Substitutions in an antibody Fv against a Rhizobium response regulator

The target is a response regulator transcription factor from Rhizobium, possibly a single domain of it: MRACPLKKSEVEIIQALANGRQLKQIARETGAPISTIHSSMQRVRERIGAGDTTASLVAHAMRKGWIQ

The starting Fv, numbered sequentially along each chain, is: VH: QVQLKQSGPGLVQPSQSLSITCTVSGFSLKNYNIHWVRQSPGKGLEWLGVILIYSIELYNTPFTSRLSINKDNSKSQVFFKMNSLQSNDTAIYYCARGDEKPPRNLAYWGQGTLVTVSA VL: DILLTQSPVILSVSPGERVSFSCRASQSVSNYLHWYQQRTNGSPRLLIKYATTLVDGIPSRFSGSGSGTDFTLSINSVESEDIADYYCQQSRGFPTTFGAGTKLELK

Nothing here is measured in a lab; every structure and every outcome is a computed prediction.

1. Problem: This variant changes heavy-chain L to T at position 52 and I to L at position 56, both in CDR-H2. L52 rests on target T30 and A32, and I56 on target I13 and T30. Is predicted binding better or worse than in the starting design, our first reference? Solution: Better, and both substitutions carry forward into the new reference. T52 keeps only T30, while L56 moves to target S9. Heavy-chain Y54 gains packing against target I13 and E29, and heavy-chain N33 switches its hydrogen bond from the target backbone at T30 to E29. Less bulk beside T30 may let the loop settle differently.

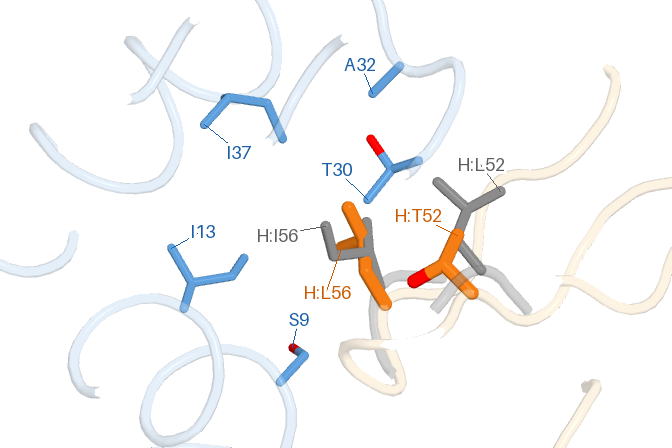
Heavy-chain positions 52 (L to T) and 56 (I to L) with target S9, I13, T30, A32 and I37; old side chains are gray, new ones orange and target residues blue. Only one of the repeated predictions is pictured each time, with dashes for its possible hydrogen bonds; a bond that most other predictions lack is treated as absent in the text.

2. Problem: Heavy-chain Y goes to L at position 54, and L to Y at position 58. Y54 lies against target E12, I13, A16, I26, E29 and T30 and hydrogen-bonds to E29; L58 touches target A32. Does predicted binding go down? Solution: Yes, sharply, so the reference stays. No reliable bound arrangement emerges. Leucine lacks the broad ring and hydroxyl that suit this patch between target helices, though the bulkier Y58 may contribute.

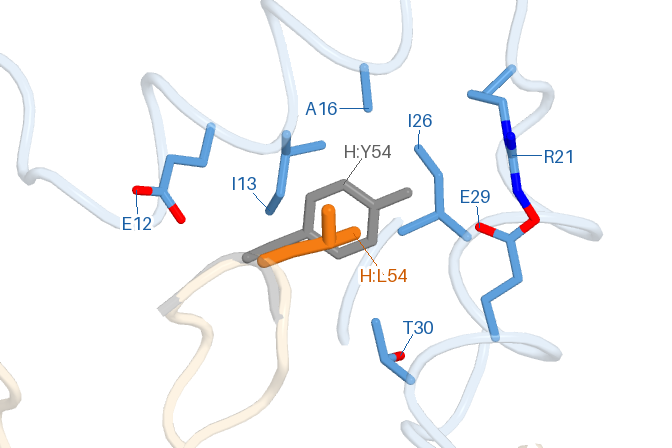
Heavy-chain Y to L at position 54, with target E12, I13, A16, I26, E29 and T30.

3. Problem: Heavy-chain I53 contacts target E29, while heavy-chain S55 touches target K8 and hydrogen-bonds to E12. What happens with I to G at position 53 and S to D at position 55? Solution: Predicted binding deteriorates greatly, and the variant is dropped. Its placement is uncertain. Glycine removes a packing side chain, and aspartate would put negative charge beside E12; either could be responsible.

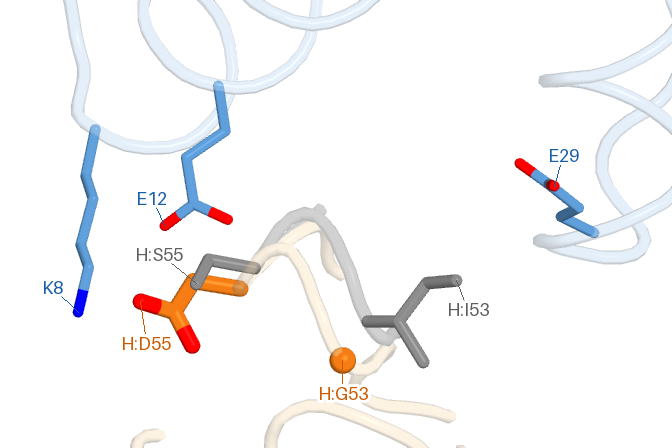
Heavy-chain positions 53 (I to G) and 55 (S to D), laid onto the reference pose, with target K8, E12 and E29.

4. Problem: In CDR-H3, heavy-chain P goes to K at position 102; in CDR-L3, light-chain F goes to L at position 94. P102 touches target R28, and F94 target P33. Is predicted binding better or worse? Solution: Worse, so neither is kept. K102 reaches target E29 but sits near the positive R28, and L94 only grazes target G31 and P33. Charge repulsion and the loss of a ring against proline are both plausible costs.

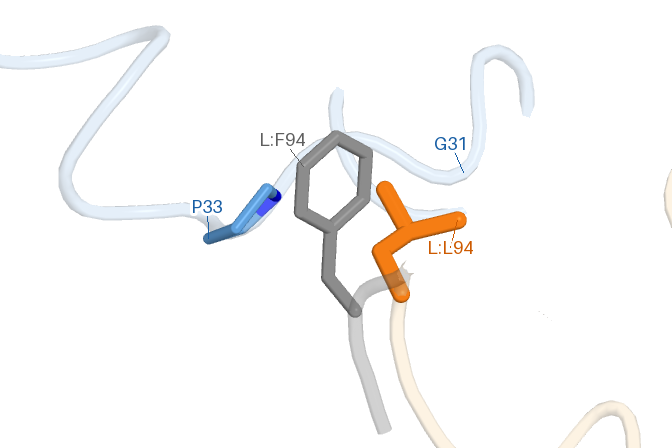
Light-chain F to L at position 94, with target G31 and P33.

5. Problem: Heavy-chain Y goes to F at position 54, on the patch between helices, and P to A at position 103, which has no steady target contact. Does predicted binding fall? Solution: Yes, by a lot, and the reference stands. F54 covers the same target residues but cannot hydrogen-bond to E29, suggesting that the hydroxyl matters. A103 makes no steady contact either, although removing proline could loosen CDR-H3.

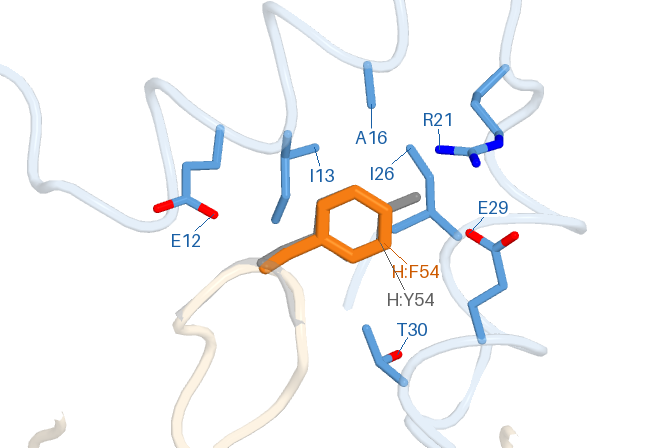
Heavy-chain Y to F at position 54, with target E12, I13, A16, I26, E29 and T30.

6. Problem: Heavy-chain I53 touches target E29, and heavy-chain L56 touches target S9. What follows from I to V at position 53 and L back to I at position 56? Solution: Predicted binding deteriorates markedly, and both are discarded. V53 only brushes the target, and I56 turns to target I13 and I37. Heavy-chain N33 returns to target T30, heavy-chain Y54 loses target I13, and light-chain F94 loses target P33. The whole interface seems to shift.

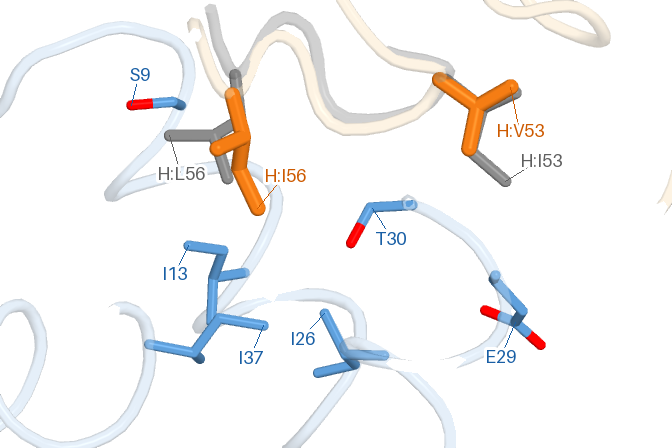
Heavy-chain positions 53 (I to V) and 56 (L to I), with target S9, I13, E29, T30 and I37.

7. Problem: Heavy-chain I goes to V at position 53, beside target E29, now with R to W at position 104, which lacks a steady contact. Is predicted binding better or worse? Solution: Much worse; the reference stays. W104 packs against target G31 and hydrogen-bonds to its backbone, but V53 hardly reaches E29 and heavy-chain L56 leaves target S9. Valine, shared with the previous variant, may be too short.

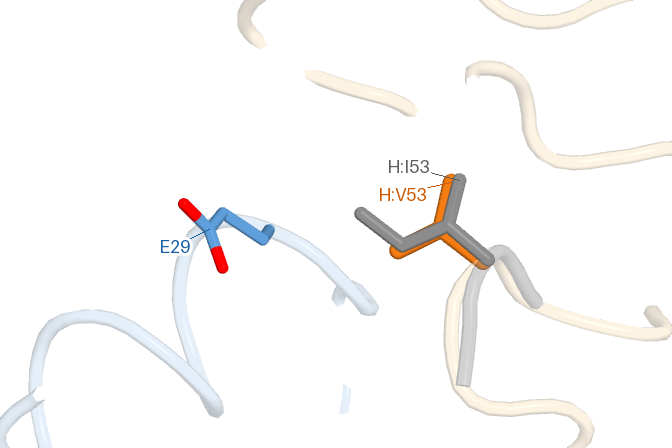
Heavy-chain I to V at position 53, with target E29.

8. Problem: Heavy-chain Y goes to L at position 54, between the target helices, and R to I at position 104, which has no steady partner. Does predicted binding drop? Solution: Yes, steeply, and neither is kept. No dependable pose is found. The same result with a different companion in variant 2 points toward the loss of tyrosine.

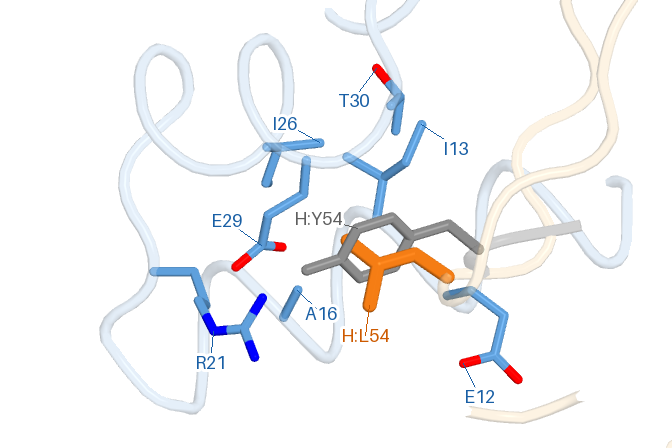
Heavy-chain Y to L at position 54, with target E12, I13, A16, I26, E29 and T30.

9. Problem: Heavy-chain N33, in CDR-H1, hydrogen-bonds to the backbone of target E29, a residue that heavy-chain Y54 also bonds to. What happens with N to Y at position 33 and Y to M at position 54? Solution: Predicted binding deteriorates severely, leaving the reference unchanged. The variant has no convincing placement. Both hydrogen bonds are probably lost, and flexible methionine may be a poor substitute for a flat ring.

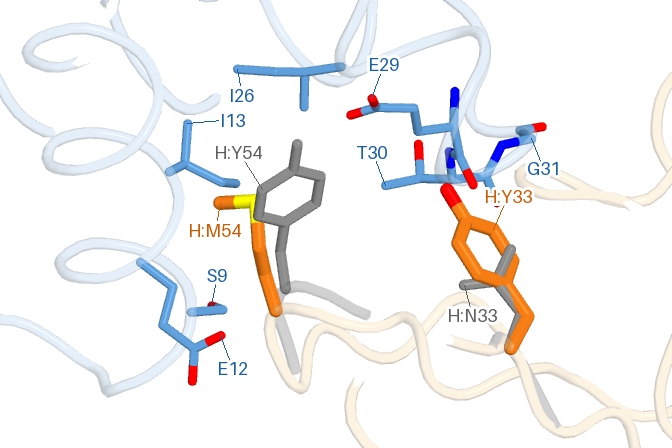
Heavy-chain positions 33 (N to Y) and 54 (Y to M), laid onto the reference pose, with target E12, I13, I26, E29, T30 and G31.

10. Problem: Heavy-chain S goes to T at position 55, and P to E at position 102. S55 touches target K8 and hydrogen-bonds to E12; P102 touches target R28. Is predicted binding better or worse? Solution: Better, and this variant becomes the reference. T55 preserves both interactions, and heavy-chain R104 now meets target G31. E102 has no steady contact, so although negative charge might suit the neighborhood of R28, the contacts do not clearly explain the gain.

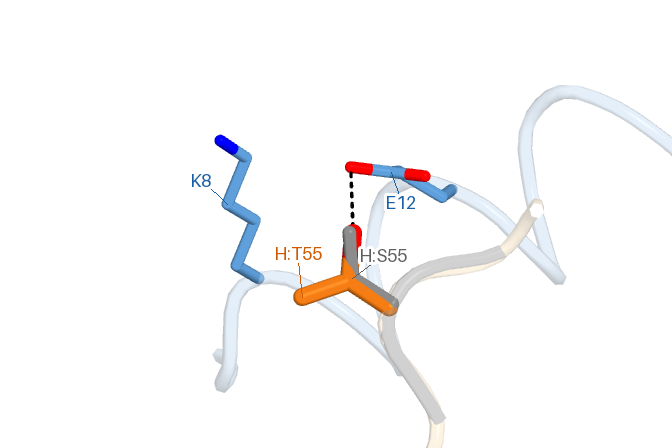
Heavy-chain S to T at position 55, with target K8 and E12.

11. Problem: Heavy-chain Y goes to H at position 54, between the target helices, and light-chain F to L at position 94, against target P33. Does predicted binding decline? Solution: Yes, greatly, and both are dropped. No trustworthy pose results. Histidine is shorter and more polar, so it may neither cover target I13 and I26 nor reach E29; L94 could add to the loss.

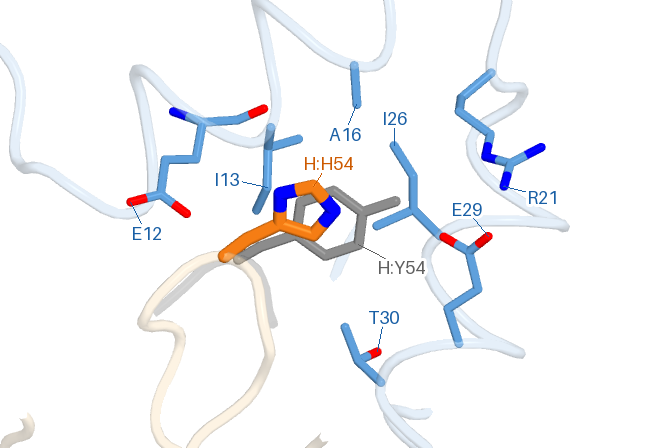
Heavy-chain Y to H at position 54, laid onto the reference pose, with target E12, I13, A16, I26, E29 and T30.

12. Problem: Heavy-chain I53 and Y54 both touch target E29. What happens with I to M at position 53 and Y to F at position 54? Solution: Predicted binding deteriorates, so the reference holds. M53 makes only glancing contacts. F54 keeps most of the patch and adds target R21, but loses E29 entirely. Again, a ring without its hydroxyl seems insufficient.

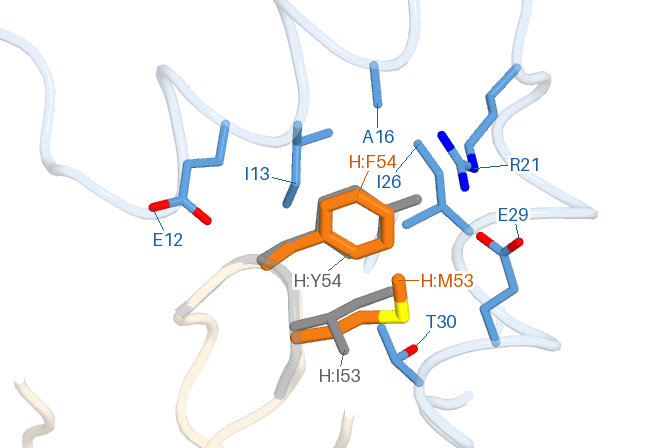
Heavy-chain positions 53 (I to M) and 54 (Y to F), with target E12, I13, A16, R21, I26, E29 and T30.

13. Problem: Heavy-chain I goes to L at position 53, against target E29, and R to Q at position 104, against target G31. Is predicted binding better or worse? Solution: Better, and both enter the reference. L53 still packs against E29, Q104 has no steady contact, and heavy-chain L56 leaves target S9. The contacts do not explain the improvement; leucine may fit more comfortably, or removing a positive charge may help.

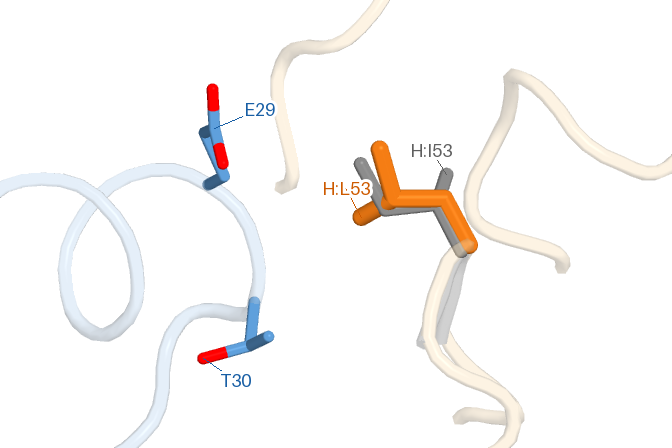
Heavy-chain I to L at position 53, with target E29 and T30.

14. Problem: Heavy-chain T goes back to L at position 52, and light-chain Y to D at position 32, in CDR-L1. T52 rests on target T30, while Y32 only skims target R28. Does predicted binding go down? Solution: Yes, substantially, and neither is retained. L52 still touches T30, and D32 finds no steady partner. Heavy-chain N33 switches back to T30, and heavy-chain Y54 and P103 lose packing against target E29. This partly reverses variant 1, suggesting that the smaller residue at 52 seats the loops better.

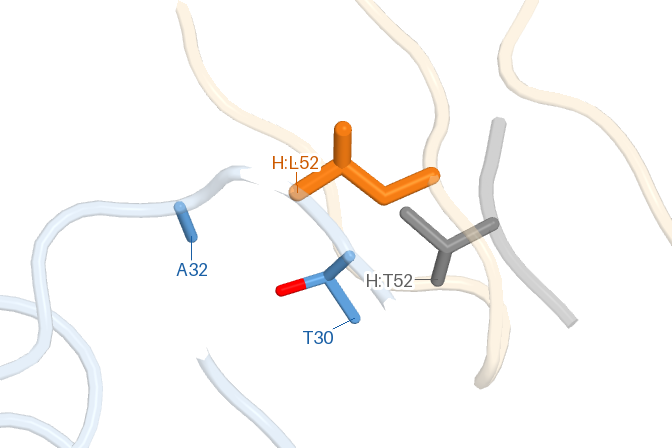
Heavy-chain T to L at position 52, with target T30 and A32.

15. Problem: Heavy-chain L53 contacts target E29, while heavy-chain T55 touches target K8 and hydrogen-bonds to E12. What follows from L to T at position 53 and T to M at position 55? Solution: Predicted binding deteriorates strongly, and the reference stays. T53 has no steady contact. M55 lies against target K8 and S9 but has no hydroxyl for E12. The added packing apparently cannot offset these losses.

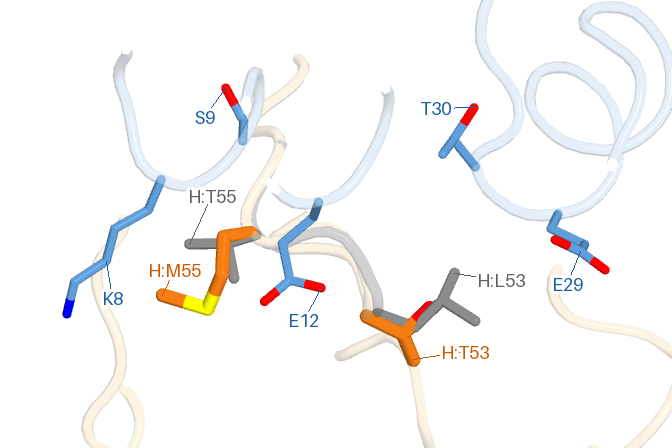
Heavy-chain positions 53 (L to T) and 55 (T to M), with target K8, S9, E12, E29 and T30.

16. Problem: Heavy-chain T goes to S at position 55, beside target K8 and E12, and light-chain F to Y at position 94, against target P33. Is predicted binding better or worse? Solution: Neither; it looks about equal, and the reference is kept. S55 retains K8 and the E12 hydrogen bond and adds target S9, while Y94 still meets P33. Both substitutions seem to preserve the chemistry that matters.

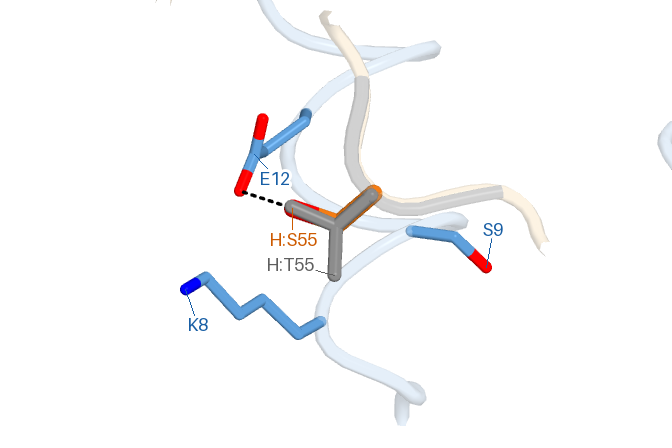
Heavy-chain T to S at position 55, with target K8, S9 and E12.

The best design is variant 13, carrying heavy-chain T52, L53, T55, L56, E102 and Q104. It has a confidently modelled interface and is predicted to bind far better than the start: VH: QVQLKQSGPGLVQPSQSLSITCTVSGFSLKNYNIHWVRQSPGKGLEWLGVITLYTLELYNTPFTSRLSINKDNSKSQVFFKMNSLQSNDTAIYYCARGDEKEPQNLAYWGQGTLVTVSA VL: DILLTQSPVILSVSPGERVSFSCRASQSVSNYLHWYQQRTNGSPRLLIKYATTLVDGIPSRFSGSGSGTDFTLSINSVESEDIADYYCQQSRGFPTTFGAGTKLELK

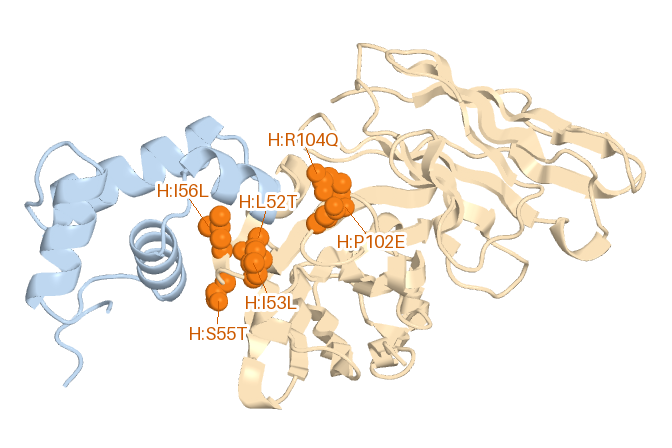
The whole final complex, with the target pale blue, the binder pale orange and side chains that differ from the start as orange spheres.

Because substitutions came in pairs, individual preferences remain inferences. The predictions favor an interface centered on heavy-chain Y54, with its ring against target I13, A16 and I26 and its hydroxyl bonded to E29. Around it, they favor small heavy-chain T52 against target T30, leucine or isoleucine at 53 against E29, and serine or threonine at 55 for E12. Heavy-chain N33 bonds to the target's E29 backbone, heavy-chain L58 and P103 rest on target A32 and E29, and an aromatic ring at light-chain 94 suits target P33.

The predictions disfavor replacing heavy-chain Y54, shortening heavy-chain 53, losing the hydroxyl at heavy-chain 55 and, more tentatively, placing positive charge near target R28.